# Side-chain replacements in a minibinder for a Nudix hydrolase domain

The target was the Nudix hydrolase domain of GDP-mannose pyrophosphatase from Yersinia pestis.

Target sequence: DRGNGATILLYNRQQGTVVLIEQFRMPTYVNGNASGMLLEACAGLLDNDSPEACIRREAMEETGYQVDKVQKLFEAYMSPGGVTELVYFFAAEYHPDQKITDEVGVEDEVIEVVELPFHDALAMVADGRIKDGKTIML

Starting binder sequence: SSSSEEEAKAMMLLMLLAAVYVIFKKNDDDDGDDDDEEEFTEEDMEEAMEIAEELMEAFEEALESS

Backbone model:
Amino acid sequence: DRGNGATILLYNRQQGTVVLIEQFRMPTYVNGNASGMLLEACAGLLDNDSPEACIRREAMEETGYQVDKVQKLFEAYMSPGGVTELVYFFAAEYHPDQKITDEVGVEDEVIEVVELPFHDALAMVADGRIKDGKTIML
Amino acid sequence: SSSSEEEAKAMMLLMLLAAVYVIFKKNDDDDGDDDDEEEFTEEDMEEAMEIAEELMEAFEEALESS
């Protein structure tokens, strides 16, 4: 019972940067799978919140930013674990002043917040597709 | 199961990046002569989806060339 989710990309247009996260799972980390770390957008499950309330909560918990204005982008059905979910997509402009805490992550997760240039984030996605193979299609 | 999840996460990130690119273009133009609430419209969504598709095609072509 996964429920629906939301995801958000924080961007800073003056710097040309975005905020992504890098996640480790401490209790199950005994096999060195940290070498397969992926940068990903902040995301989480709605858990009875409205999509906007959810994504504001997730942004604070995973990145430490308290964003001011959240833009709704679209909704899409995704199957990220073989179970179809409706995912709400958001974007929000961030500013350095809005970082309330460096203590991020919940439960058994260790999260690193990574701010990087927009074009580097795009290159990272391209590089990951090359390394995972050529069969990824629409 | 993790490779399918990773593929979905990569697609979600690509879609987000395409949307932010559209947002960057919008804010550079400074469209204060209309509603200017900086909302992401259905037209913006269509443009973002086109950009995401073009990026996927470019990535696929790069793989074939390499």

All structures and binding outcomes here were predicted by computation rather than measured.

## 1. N27Y

Binder N27, in helix 1, lay against target R13. As far as binding the target went, N27Y was predicted to be neutral, and the starting design remained the parent. Tyrosine rested on the same arginine, so the larger ring apparently offered little that the amide had not.

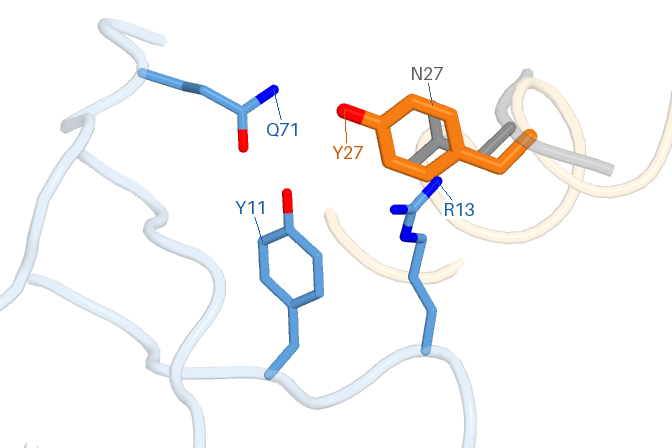
N27Y near target Y11, R13 and Q71, with the old side chain in gray, the new one in orange and target residues in blue. Each close-up shows one of several predicted models, with close polar atoms joined by dashes; the discussion ignores those that don't recur across predictions.

## 2. K9S, Y21Q and M45Q

In helix 1, binder K9 formed a salt bridge with target E40 and Y21 touched target F118; in helix 2, M45 touched target F74. The short version for these replacements: slightly better predicted binding, and the mutant became the parent.

S9 hydrogen-bonded to target E40, and both glutamines kept their aromatic neighbors. Q45 also hydrogen-bonded to the backbone of target L73. These polar contacts may have helped, but no replacement could be credited individually.

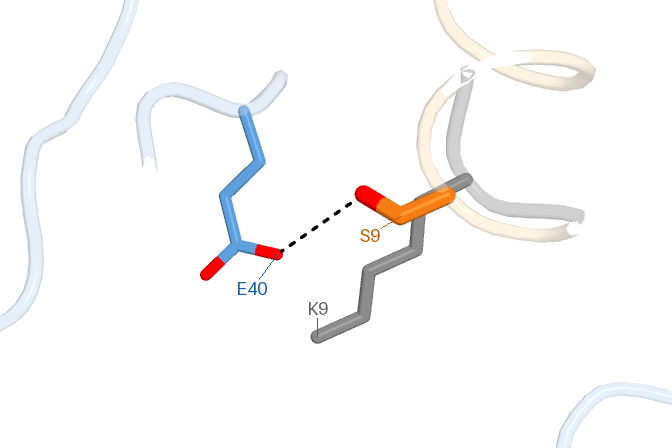
K9S beside target E40.

## 3. S4P, M15A and E53Q

In helix 1, binder S4 grazed target P80 and M15 lay against target F74 and F89; E53, in helix 2, had no lasting contact. Relative to the parent, the mutant seemed to leave predicted complex formation unaffected and was set aside. P4 brushed target G81, and Q53 stayed free. A15 still reached both rings, suggesting that the full length of methionine was unnecessary.

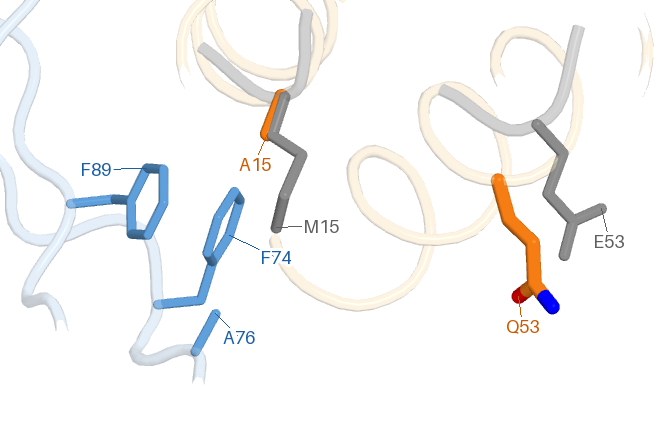
M15A and E53Q, shown with target F74, A76 and F89.

## 4. S2I, E5Y and M11S

Binder S2, in the N-terminal loop, had no regular partner. In helix 1, E5 skimmed target P80 and G81, and M11 rested on target M78. For predicted binding, the combination was neutral, and the parent was retained.

I2 reached target M137, while Y5 hydrogen-bonded to target R25 and E40 and, backbone to backbone, to P80. The short S11 scarcely reached target M78, so gains and losses may have canceled.

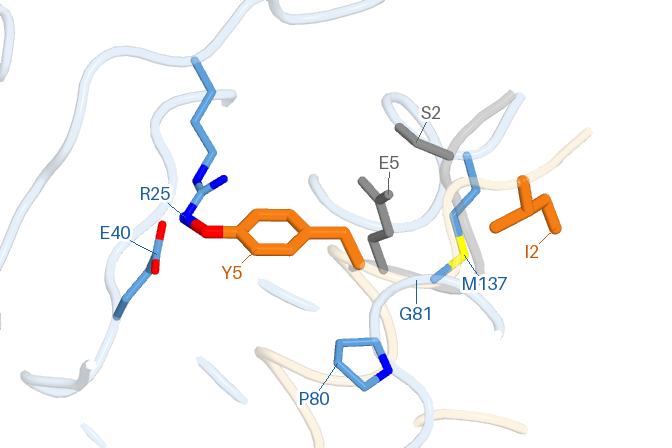
E5Y and S2I with target R25, E40, P80, G81 and M137.

## 5. S4P, D29E and Q45E

Binder S4 lightly touched target P80, D29 in helix 1 had no stable partner, and Q45 met target F74 and the backbone of L73. In short, the prediction was no change, and the mutant was not kept. P4 settled against target P80, and E29 remained free. E45 retained target F74 but lost the backbone hydrogen bond, which therefore appeared dispensable in this combination.

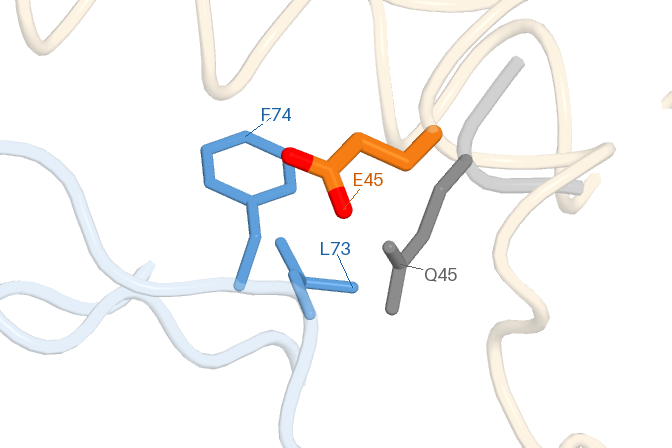
Q45E beside target L73 and F74.

## 6. S9N, M15I and F24D

Along helix 1, binder S9 hydrogen-bonded to target E40, M15 touched target F74 and F89, and F24 lay against target Y11, R13 and F118. Modeled complex formation seemed about the same as for the parent, which stayed.

N9 and I15 preserved their predecessors' contacts. D24 gave up the aromatic neighbors and formed a salt bridge with target R13, so charge pairing may have compensated for lost nonpolar contact.

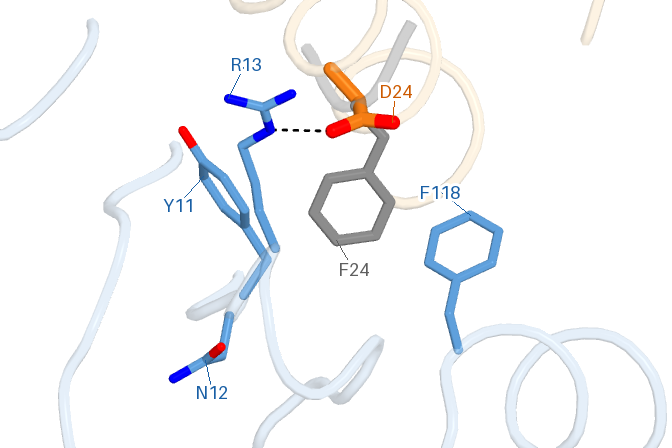
F24D with target Y11, N12, R13 and F118.

## 7. S66Q

Binder S66, the last residue of the chain, made no consistent contact with the target. As far as predicted binding went, S66Q was slightly beneficial and was carried forward. Glutamine found no regular partner either, so the contacts did not explain the gain.

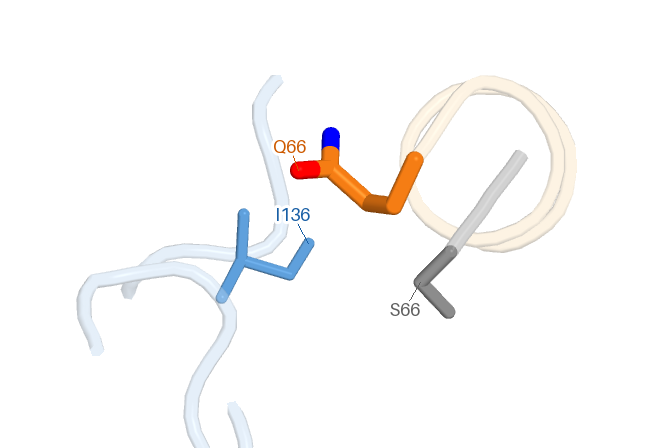
S66Q, shown with target I136.

## 8. E5Y, M15L and N27Y

Binder E5 brushed target P80, M15 met target F74 and F89, and N27 leaned on target R13. The short version for this mutant: likely no change in computed binding, and no new parent. Y5 touched target L45 and hydrogen-bonded to the backbone of target G5, while L15 and Y27 kept the existing partners. Y5 had different neighbors than in mutant 4, suggesting that this end of the helix had no single preferred seat.

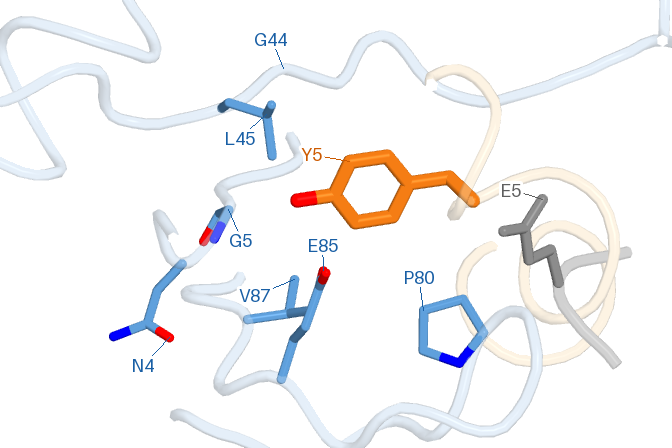
E5Y near target G5, L45 and P80, with the old binder laid onto the new pose.

## 9. Q21I

Binder Q21 lay against target F118. Relative to the parent, Q21I seemed to leave modeled complex formation unaffected and was not adopted. Isoleucine met the same ring, although the binder shifted on the target. A nonpolar side chain ordinarily suits phenylalanine, but it apparently had no advantage over glutamine here.

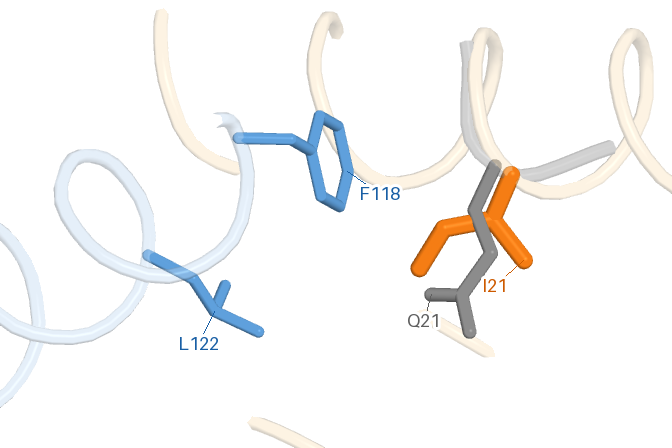
Q21I near target F118 and L122.

## 10. E5R, N27Q and L55Y

Binder E5 grazed target P80, N27 touched target R13, and L55 in helix 2 rested on target L122. In terms of binding, the replacements were computed to be neutral, and the parent stood.

R5 touched target G81 but came near the like charges of target R2 and R25. Q27 added a hydrogen bond to target R13, and Y55 stayed on target L122. Any repulsion may have been offset, perhaps by a new salt bridge between binder E7 and target R129.

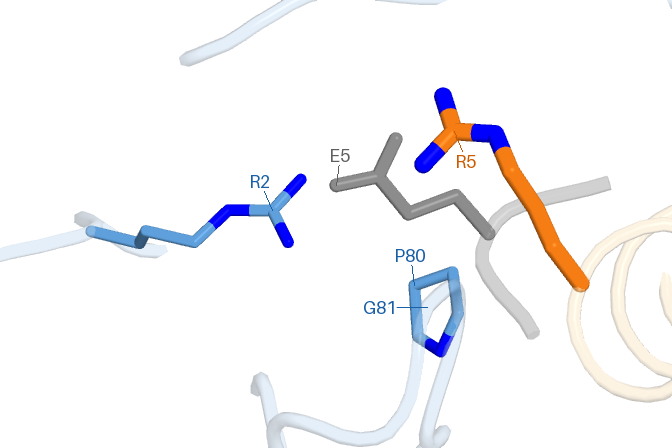
E5R with target R2, P80 and G81.

## 11. E6H, A8V and Q66V

Early in helix 1, binder E6 contacted target L38 and A8 contacted target P80; the terminal Q66 was free. In brief, worse binding was predicted, and the mutant was dropped.

The binder changed position. H6 lay against target G44, L45 and E85, hydrogen-bonding to the last, while V8 met target E40 and V66 remained free. Binder M11, L14 and L16 lost contact with target M78, V125 and I8, respectively. This disturbance of nonpolar packing was a plausible cause, though it could not be traced to one replacement.

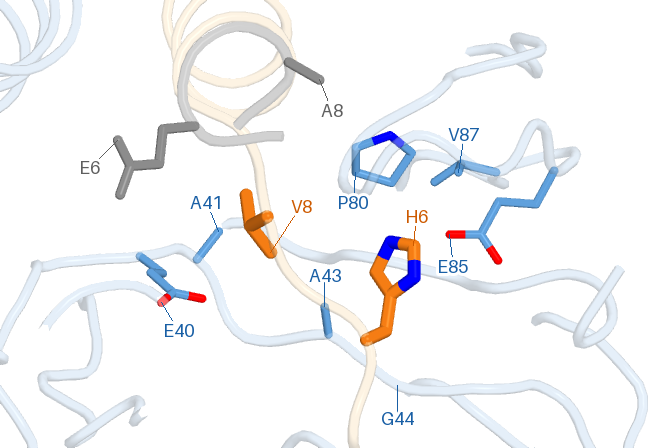
E6H and A8V near target E40, G44, P80 and E85, with the old binder laid onto the new pose.

## 12. S9K, L63I and E64A

Binder S9 hydrogen-bonded to target E40, while L63 and E64, late in helix 2, had no persistent partners. Compared with the parent, the mutant seemed neither to favor nor to disfavor the modeled complex and was left behind. K9 restored the original salt bridge, I63 reached target R129 and I130, and A64 stayed free. Target E40 thus appeared to accept either a charged or a neutral hydrogen-bond donor.

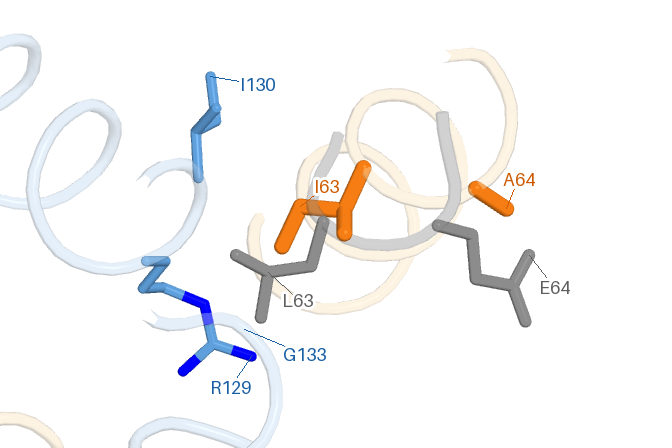
L63I and E64A near target R129, I130 and G133, with the old binder laid onto the new pose.

## 13. A8R, L14I and E50A

In helix 1, binder A8 touched target P80 and L14 touched target V125; E50, in helix 2, had no regular contact. For binding the target, this set was predicted to be slightly beneficial, and it supplied the new parent.

R8 retained target P80 and formed a salt bridge with target E85, despite the nearby positive charge of target R2. I14 stayed on target V125, and A50 was free. The salt bridge was the most evident explanation, but A8R was not tested alone.

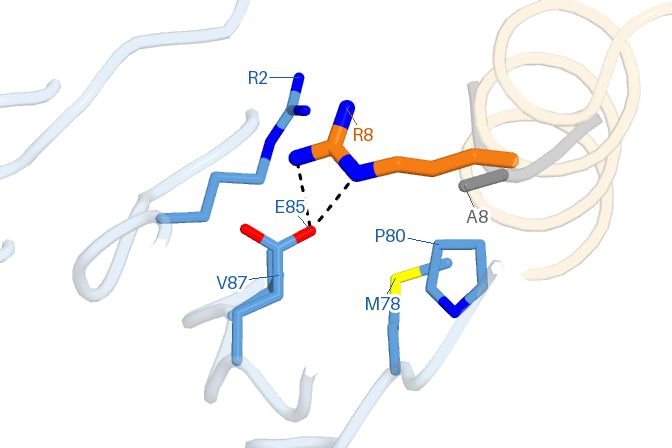
A8R among target R2, M78, P80, E85 and V87.

## 14. E5Y, N27Y, D36E and E37P

In this parent, binder E5 formed a salt bridge with target R2 and N27 touched target R13. In the loop between the helices, D36 was free and E37 skimmed target Q71. The short version here: slightly better expected binding, and all four replacements were kept.

Y5 lay against target R25 and L38 and hydrogen-bonded to target R25 and E40. Y27 stayed on target R13, which E36 just reached, and P37 had no lasting partner. Tyrosine's ring and hydroxyl may have suited the mixed surface near position 5, but both tyrosines had appeared in neutral mutants, so the loop or the altered parent could also have mattered.

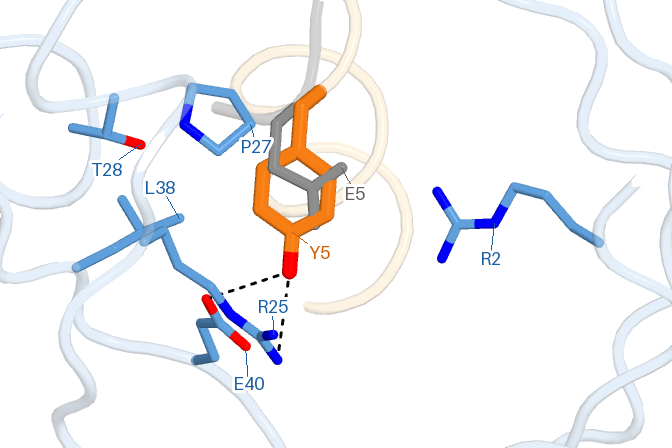
E5Y among target R2, R25, L38 and E40.

## 15. Y5E

Binder Y5 engaged target R25, L38 and E40. Relative to the parent, reverting it alone seemed to leave predicted complex formation unchanged, and tyrosine stayed. E5 formed salt bridges with target R2 and R25. Charge pairing apparently served about as well as the tyrosine's contacts, which argued against crediting E5Y alone for the preceding gain.

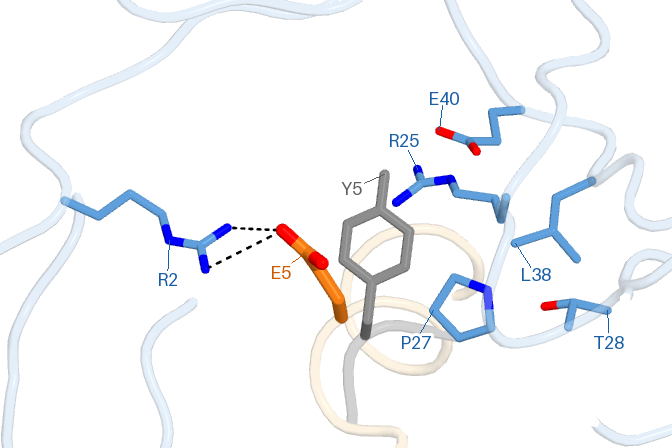
Y5E with target R2, R25, L38 and E40.

## 16. Y5E, Q21E and Y27D

Binder Y5 contacted target R25, L38 and E40, Q21 met target F118, and Y27 rested on target R13. As far as modeled binding went, these acidic replacements were neutral and were not retained. E5 paired with target R2, D27 formed a salt bridge with target R13, and E21 remained against target F118. The target's arginines probably made acids acceptable substitutes for the tyrosines.

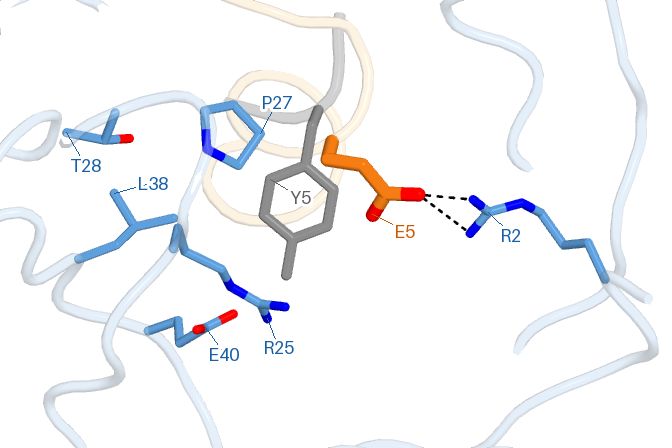
Y5E near target R2, R25, P27 and T28.

## 17. S4M, F40L and Q45I

Binder S4 had no steady partner, while F40 in the connecting loop and Q45 both engaged target L73 and F74. In short, no change in binding was expected, and the parent remained. M4 reached target G81, L40 kept only target L73, and I45 lost the backbone hydrogen bond and merely grazed target L73 and F74. This patch seemed to tolerate some loosening, although new contacts elsewhere may have compensated.

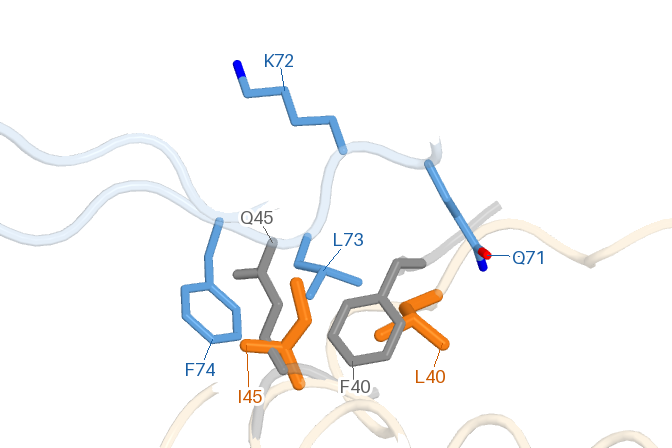
F40L and Q45I beside target Q71, K72, L73 and F74.

## 18. R8F, A19Y and L63Q

Binder R8 touched target M78 and formed a salt bridge with target E85. A19, in helix 1, sat against target L73 and F74, and L63 brushed target G128 and K131. Relative to the parent, the mutant was predicted to disfavor complex formation and was discarded.

F8 met target M78 and P80 but could not form the salt bridge, and Q63 made only glancing contacts. Y19 lay on target L73 and F74, while binder F40 lost both and Q45 lost its backbone hydrogen bond. Crowding by the tyrosine, loss of the charge pair, or both could have been responsible.

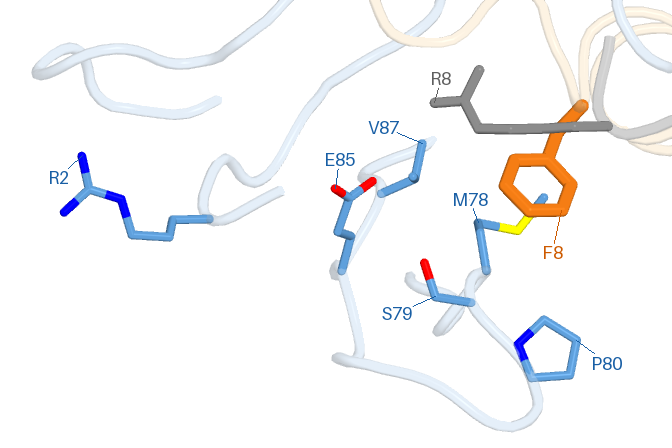
R8F among target R2, M78, P80 and E85.

## The resulting design and the target's preferences

The best design was mutant 14, which carried E5Y, A8R, K9S, L14I, Y21Q, N27Y, D36E, E37P, M45Q, E50A and S66Q. Although each accepted step was slight, it was predicted to bind far better than the starting design, with moderate confidence in the modeled interface.

Final binder sequence: SSSSYEERSAMMLIMLLAAVQVIFKKYDDDDGDDDEPEEFTEEDQEEAMAIAEELMEAFEEALESQ

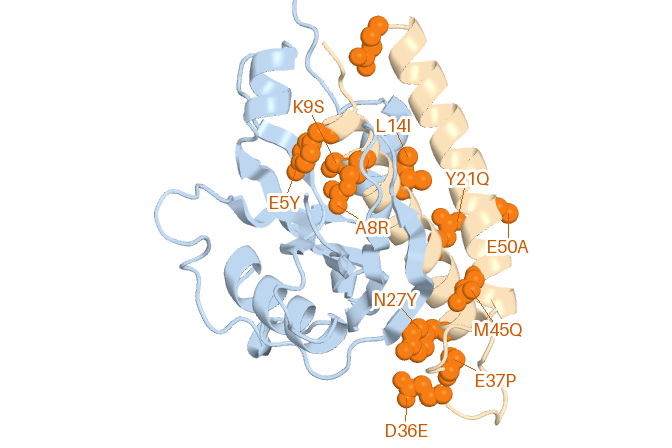
The whole final complex, with the target in pale blue, the binder in pale orange and side chains that differ from the start as orange spheres.

Helix 1 carried most of the modeled interface. Binder M12, L16, V20 and I23 covered the target's strand residues T7, I8, L9, Y11, M78 and F89, while binder L13, I14 and L17 met the target helix bearing F118, L122 and V125. Binder L55, A58 and F59 added contact with that helix. Apart from positions 14 and 55, these were never varied, so the case for keeping them nonpolar rested on the structures alone.

Around this core, the predictions favored designs with arginine at binder position 8, within reach of target E85, and a small residue at 19, leaving room for binder F40 and Q45 beside target L73 and F74. They accepted serine, asparagine or lysine at 9 as a donor to target E40, and aromatic or acidic side chains at 5, 24 and 27 near the target's arginines. Position 15 tolerated several nonpolar residues, and 21 took either polar or nonpolar ones.

The predictions disfavored both mutants that put a nonpolar residue larger than alanine at position 8, one accompanied by histidine at 6 and the other by tyrosine at 19, although none of these replacements was isolated. Both gained contacts near the binder's N-terminus while losing established ones farther along, which suggested preserving the nonpolar packing before adding contacts at its edge.